The starting design was an antibody Fv modelled against a PadR family transcriptional regulator from Halonotius.

Starting design: VH: QVQLVQSGAEVKKPGASVKVSCKASGYSIVAYKTNWMRQAPGQGLEWMGWIFLAIGASTYADKFQGRVTFTLDTSISTAYMELSRLRSDDTAVYYCARLSKKHPERNYWGQGTLVTVSS VL: DVVMTQSPLSLPVTLGQPASISCRSSQSLLDSDGNTQLHWYLQKPGQSPQLLIYLVSNRASGVPDRFSGSGSGTDFTLKISRVEAEDVGVYYCMQNLQEPYTFGQGTKLEIK

Target: MNDLSAFQRDLLFVVVSLDDPYGLGIKSELEAYQDREINPGQLYPNLNELAERGYLDKQQQDKRTNRYVPTEKTRRELATRRQWEAERLDEQTPEAIAQ

This is the structural model for those sequences.
């Protein structure tokens, strides 16, 4: 995941959380998280890049609609990132950050 | 939290139509299917279909094909079910629900809407 | 269509005694991810259905441990180790693997 932008990392978390990870649903969920509109011109190139890098399996459902299924690589790397984050947070308390 | 709130009870005559609303909060109705079920008095549950805006699709159970229409208004996070050419055997409580295959524990139902069809 | 068959349809039980409900599907409910899409709902009088057990054997949040689910293939069982007054209602098994989604006929549990 060190080769991914923050936007791409957020995309992977949204995709793994959805039953049916289609572009419009991914967009809508990420917009709710980031509290902003997300441009399709930002969204789809990043989803396609994640597919090219082996994080997503892009499955065509019809001529306009693709499903972006997370790969085993994605699951493994998100778990590693979660562990890395937990280790850093264990050295700092949330109250210490707020101080 | 996730909540589905439906419109109030309705009384209709045979041949009329009814439109039941289902307002969702706590999640995007674009990203998840909205399912519709009904339950006639003293009877079991019957699935009517779903709408899923992420792919621009709806599915209707065969029994309702041609009489039921599902729509969404994303600006107010609300799903609608419209049933036309009502018959007395359409008298039932109608439910909307978010049902998940990957996360079945995240299972949310509206409170139900009684539709009574009487002459 | 996947047919879901429950037995018994009526289940009078003495308070504090165990209860068991059977559900059979007309075909396998195993999905491509290895999950069996069989769920149990309880509909208490005057209420909407509530999820009780998901994926055969997992209790939903807030469900007491006296409820348990088991089964494999096409045969599934819901058990209540000790029936309480609040357990009265109609129990449904449900599958959402394949459209149309289908429910069992319901089992009405009553205190006799």
């Amino acid at each position: 995941m060190n080769d991914l932008s923050a936007f791409q990392r957020d995309l992977l978390f949204v995709v793994v959380s959805l039953d049916d990870p289609y572009g419009l649903g991914i967009k809508s969920e990420l917009e709710a998280y980031q509290d902003r509109e997300i441009n399709p011109g930002q969204l789809y190139p990043n989803l396609n890049e994640l597919a090219e890098r082996g994080y997503l399996d892009k499955q065509q459902q019809d001529k306009r609609t693709n499903r972006y299924v997370p790969t085993e690589k994605t699951r493994r790397e998100l778990a590693t990132r979660r562990q890395w984050e937990a280790e850093r947070l264990d050295e700092q308390t949330p109250e210490a950050i707020a101080q | 939290q996730v909540q589905l709130v439906q419109s109030g009870a309705e009384v209709k005559k045979p041949g009329a139509s009814v439109k039941v609303s289902c307002k969702a909060s706590g999640y995007s109705i674009v990203a998840y299917k909205t399912n519709w079920m009904r339950q006639a008095p003293g009877q079991g549950l019957e699935w009517m279909g779903w709408i899923f805006l992420a792919i621009g699709a709806s599915t209707y159970a065969d029994k309702f094909q041609g009489r039921v229409t599902f729509t969404l208004d994303t600006s107010i996070s609300t799903a609608y079910m419209e049933l036309s050419r009502l018959r007395s055997d359409d008298t039932a409580v109608y439910y909307c629900a978010r049902l998940s295959k990957k996360h079945p524990e995240r299972n949310y139902w509206g409170q139900g809407t009684l539709v009574t069809v009487s002459s | 269509d996947v047919v879901m068959t429950q037995s018994p349809l009526s289940l009078p039980v003495t308070l504090g005694q165990p209860a068991s409900i059977s559900c059979r599907s007309s075909q396998s409910l195993l999905d491509s991810d290895g999950n069996t899409q069989l769920h149990w709902y309880l509909q208490k009088p005057g209420q909407s259905p509530q999820l009780l057990i998901y994926l055969v054997s997992n209790r939903a949040s807030g469900v007491p441990d006296r409820f348990s689910g088991s089964g494999s293939g096409t045969d599934f069982t819901l058990k209540i180790s000790r029936v309480e007054a609040e357990d009265v209602g109609v129990y449904y098994c449900m599958q959402n693997l394949q459209e149309p989604y289908t429910f069992g006929q319901g089992t009405k549990l009553e205190i006799k």

All structures and outcomes here were computed, and none was confirmed by experiment. H: and L: mark the antibody's heavy and light chains, and unprefixed residues belong to the target. Numbering runs sequentially along each chain.

The heavy chain held the target. CDR-H1 lay along a helix, with H:S28, H:V30 and H:A31 covering L24, G25, S28 and E29, while H:Y32 rested against L18 in the adjoining loop. Further along that loop, CDR-H2 set H:F52 against D20 and Y22, and H:I55 against Y22. From CDR-H3, H:S100 and the backbone of H:K102 hydrogen-bonded to D19.

The first substitution was I to E at position H:55, and its predicted effect was to strengthen binding greatly. The isoleucine had leaned on Y22, whereas the glutamate hydrogen-bonded to Q61, a polar strand residue. H:V30 traded its packing against S28 for a backbone hydrogen bond to Y22, and CDR-H3 gained contact with S17 and L18. The benefit could have come from adding glutamate or from removing isoleucine and letting the loops settle. This design became the current lead.

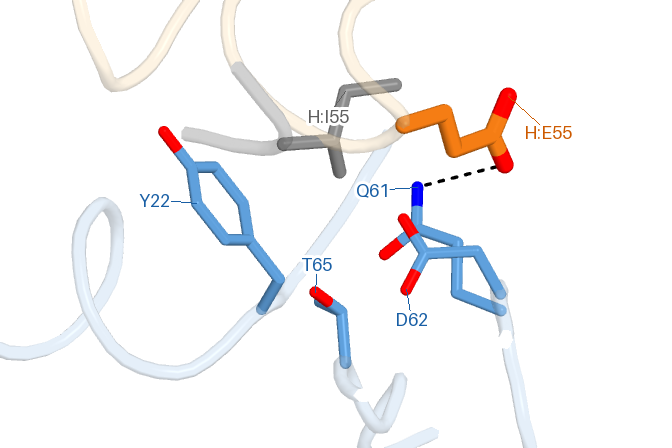
I to E at H:55 is shown near Y22, Q61, D62 and T65, with the old side chain gray, the new one orange and target residues blue. Only one of the repeated predictions is pictured each time, with dashes for its possible hydrogen bonds; the description keeps to bonds found in a majority of the models.

Applied to the current lead, K to P at position H:101 disfavored predicted binding. The backbone of this CDR-H3 lysine had hydrogen-bonded to D19, which the proline only grazed. Proline has no amide hydrogen and restricts the backbone, which may explain why neighboring H:K102 also lost its hold on L18. The lysine stayed.

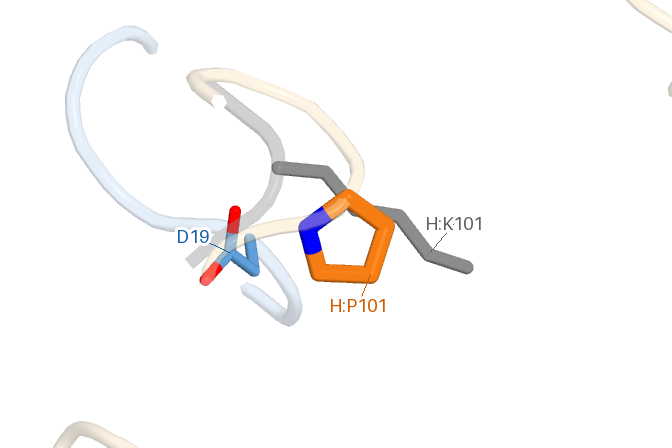
K to P at H:101 is shown with target residue D19.

Y to K at position H:32 gave a worse predicted binder. The lysine formed a salt bridge with E29 but gave up the tyrosine's packing against L18. Charged groups must shed water to pair, so the bridge may have repaid too little of the lost nonpolar contact. The current lead kept its tyrosine.

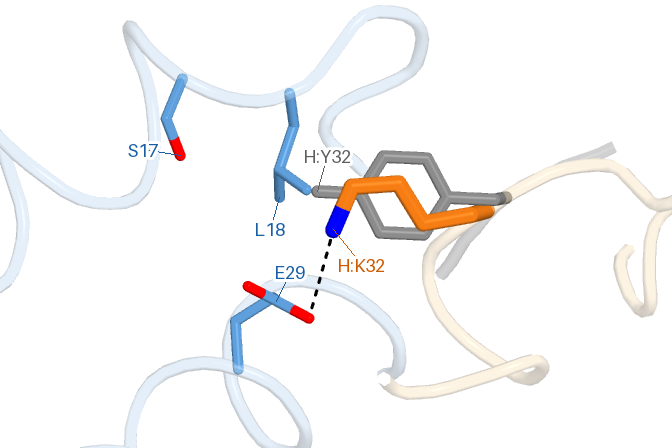
Y to K at H:32 is shown with target residues S17, L18 and E29.

The next design combined K to G at position H:102 with H to I at position H:103, and here predicted binding fell sharply. The lysine had packed against and hydrogen-bonded to L18 and D19, while the histidine lay against S17. The variant could not be placed reliably on the target, so its contacts were unknown. Glycine may have loosened CDR-H3, but neither substitution could be blamed alone, and both were dropped.

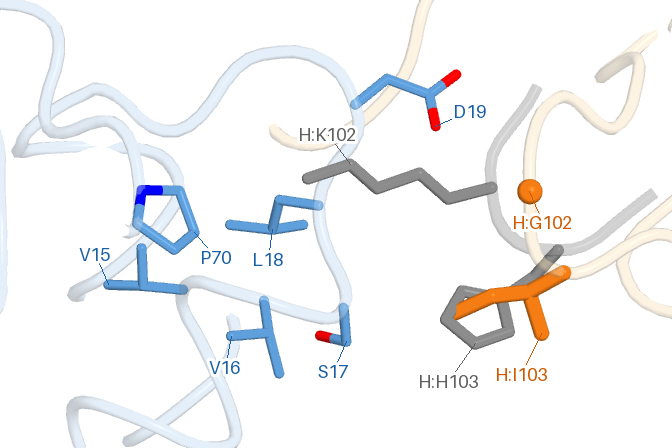
K to G at H:102 and H to I at H:103 are laid onto the earlier design's pose, near target residues V15 through D19.

What F to L at position H:52 and D to N at position L:33 did together was strengthen predicted binding. Leucine kept the phenylalanine's contacts with D20 and Y22, and the CDR-L1 asparagine, like the aspartate, only skimmed R75. Elsewhere, H:K102 gained a hydrogen bond to the V16 backbone and stopped packing against D19. These contacts did not clearly explain the gain or show which substitution supplied it. Both were carried forward in the current lead.

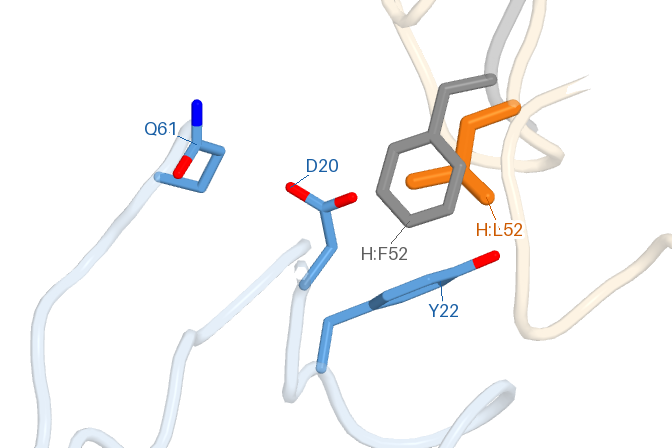
F to L at H:52 is shown with target residues D20, Y22 and Q61.

Applied to that lead, E to Y at position H:55 was roughly neutral for predicted binding. By now the glutamate sat near D62, another negative charge. Tyrosine removed that pairing but hardly reached D62 itself, suggesting that neither side chain contributed much here. The glutamate remained.

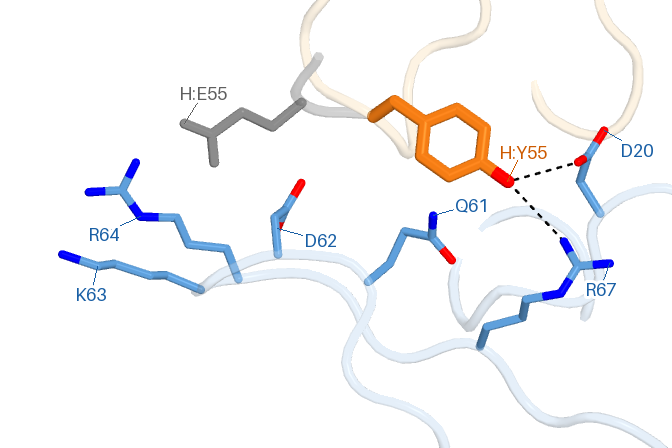
E to Y at H:55 is shown with target residues including Q61, D62 and R64.

Y to L at position H:32, together with A to F at position H:54, made a far worse predicted binder. Leucine kept only a faint contact with L18. The phenylalanine pressed against Y22 and L24, where alanine had had no consistent partner. Lost packing in CDR-H1, added bulk in CDR-H2 or both could have been responsible, and neither substitution was kept.

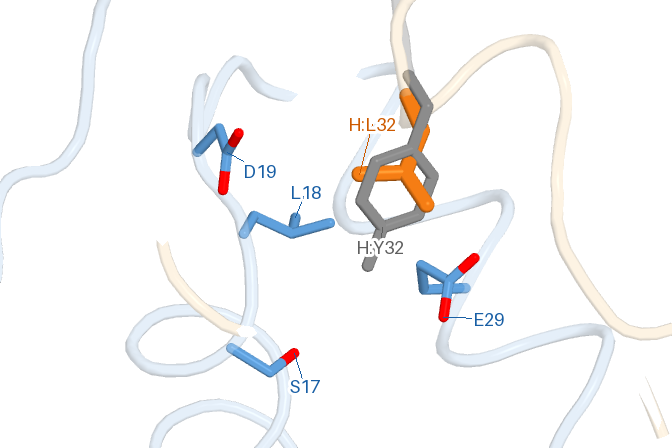
Y to L at H:32 is shown with target residues S17, L18, D19 and E29.

In the next design, P replaced Y at position H:32 and lowered predicted binding steeply. No dependable placement on the target emerged. Proline removed the ring that had covered L18 and may also have distorted the CDR-H1 backbone. The current lead stood.

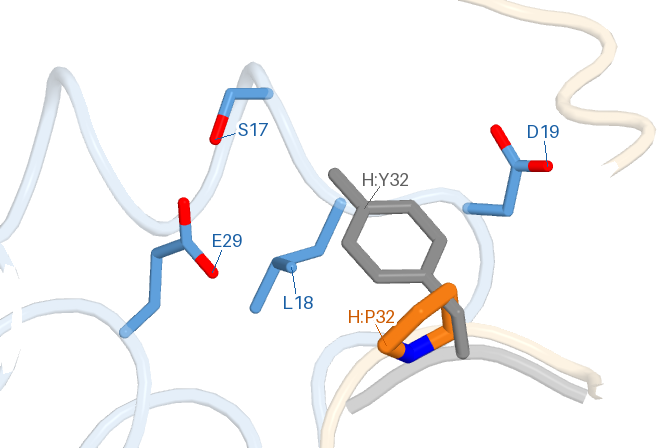
Y to P at H:32 is shown with target residues S17, L18, D19 and E29.

What Y to E at position H:32 did to predicted binding was weaken it. The glutamate lost L18 and found no lasting partner, plausibly because an acid suited neither that nonpolar side chain nor nearby E29. Every replacement tried here had fared worse, which suggested that the ring's packing mattered. Tyrosine was retained.

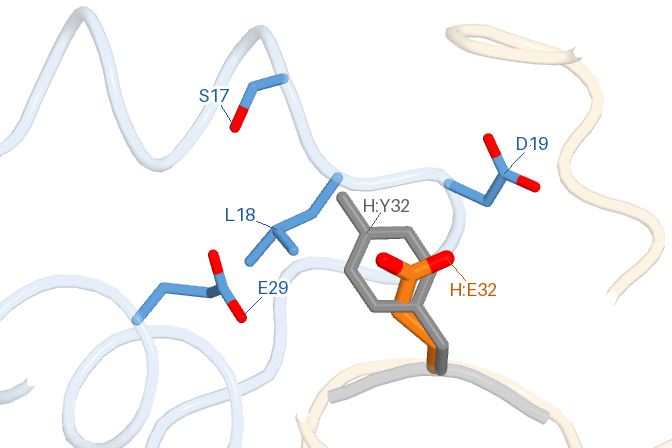
Y to E at H:32 is shown with target residues S17, L18, D19 and E29.

On the current lead, N to Y at position L:33 was about neutral for predicted binding. Tyrosine lay against R75, which asparagine had only brushed, and H:E55 gained a salt bridge with R64. Aromatic rings often pair well with arginine, yet these added contacts brought no evident benefit. The asparagine stayed.

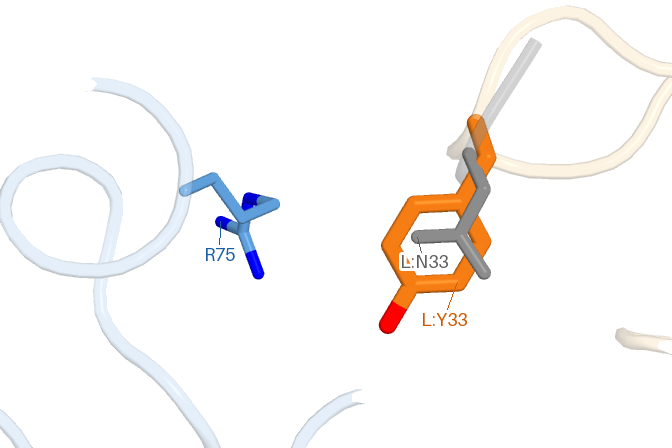
N to Y at L:33 is shown with target residue R75.

L to K at position H:52, paired with N to R at position L:33, produced a much worse predicted binder. Lysine exchanged the leucine's packing against D20 and Y22 for a salt bridge with D20, and arginine lost even the light touch on R75. Uncovering Y22 or bringing a positive charge toward R75 might each have hurt, but this design could not separate them. Both substitutions were discarded.

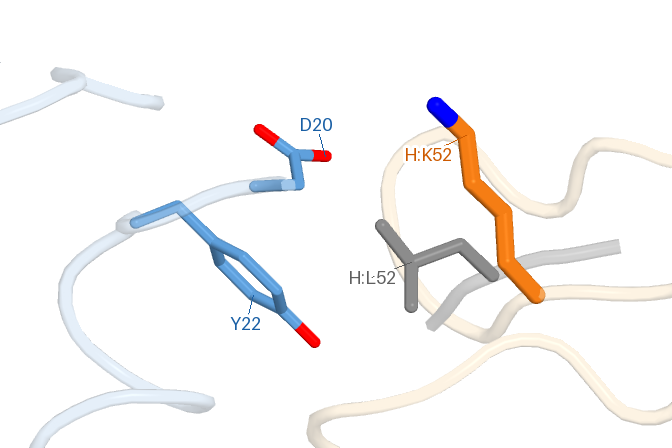
L to K at H:52 is shown with target residues D20 and Y22.

Then came S to R at position H:100, which raised predicted binding. Serine had hydrogen-bonded to D19, whereas the longer arginine reached the backbone of S17. H:Y32 gained packing and a hydrogen bond with E29, and H:K102 settled back against D19, although H:H103 lost its own bond to the S17 backbone. Arginine showed no salt bridge, so the gain may have reflected a better fit across CDR-H1 and CDR-H3. This design became the current lead.

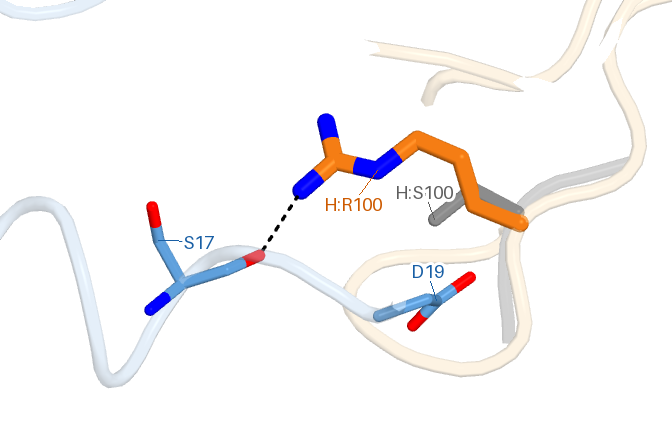
S to R at H:100 is shown with target residues S17 and D19.

The predicted effect of L to V at position H:52 was to weaken binding. Valine, a carbon shorter, lost D20 and scarcely reached Y22, and the backbone hydrogen bond from H:V30 to Y22 disappeared. The position seemed to need reach as well as nonpolar character, so leucine stayed.

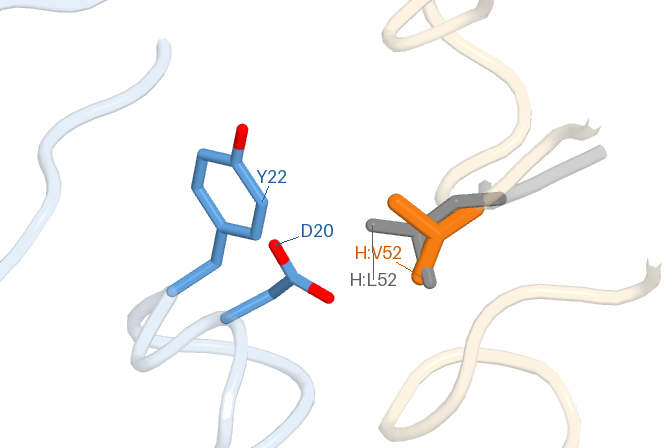
L to V at H:52 is shown with target residues D20 and Y22.

Applied to the current lead, E to A at position H:55 left predicted binding about the same. The glutamate made only glancing contact with D62 in this lead. Alanine nestled against Y22 while H:V30 lost its backbone bond to that residue, changes that may have offset each other. The substitution was not adopted.

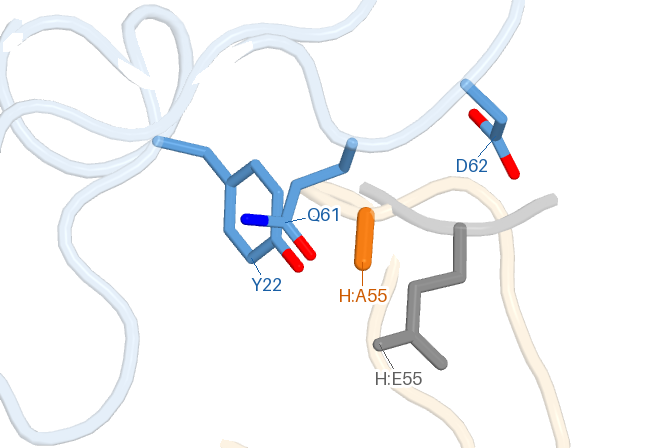
E to A at H:55 is shown with target residues Y22, Q61 and D62.

E to P at position H:55 brought no appreciable change in predicted binding. Proline rested against Y22 and T65, and the H:V30 bond was again lost. Glutamate stayed, but tyrosine, alanine and proline had each roughly matched it, so the early gain here may have owed more to removing isoleucine than to adding a charge.

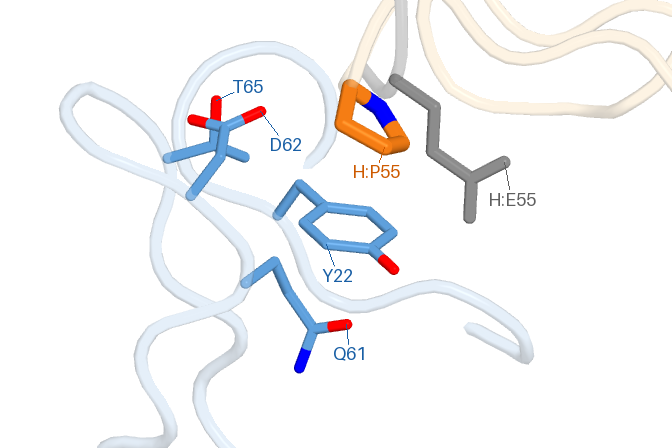
E to P at H:55 is shown with target residues Y22, Q61, D62 and T65.

The best design overall therefore carried F to L at H:52, I to E at H:55, S to R at H:100 and D to N at L:33. It was predicted to bind far better than the start, and its interface was modelled with confidence.

Final design: VH: QVQLVQSGAEVKKPGASVKVSCKASGYSIVAYKTNWMRQAPGQGLEWMGWILLAEGASTYADKFQGRVTFTLDTSISTAYMELSRLRSDDTAVYYCARLRKKHPERNYWGQGTLVTVSS VL: DVVMTQSPLSLPVTLGQPASISCRSSQSLLDSNGNTQLHWYLQKPGQSPQLLIYLVSNRASGVPDRFSGSGSGTDFTLKISRVEAEDVGVYYCMQNLQEPYTFGQGTKLEIK

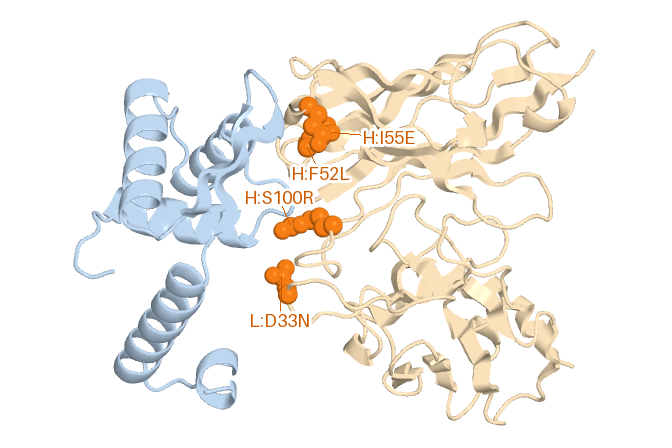
The whole final complex is shown with the target pale blue, the binder pale orange and side chains that differ from the start as orange spheres.

The predictions favored a heavy chain that gripped the target from V16 to Y22 and covered the neighboring helix. They preferred tyrosine at H:32, against L18 and E29, and a nonpolar side chain of leucine's reach at H:52, against D20 and Y22. In CDR-H3 they favored arginine at H:100 and retained lysine at H:102, long donors that bonded to the target's backbone, while the backbones of H:K101 and H:K102 held D19. H:S28, H:V30 and H:A31 lined the helix and H:K33 formed a salt bridge with D20, though none of these was varied. H:55 accepted several side chains but disfavored the original isoleucine, and L:33 took asparagine or tyrosine about equally.

The predictions argued against proline at H:32 or H:101, shortening H:52, and replacing H:K102 and H:H103 together with glycine and isoleucine. They also disfavored the designs that traded packing against L18 or Y22 at H:32 or H:52 for a charge, even when that charge found a partner.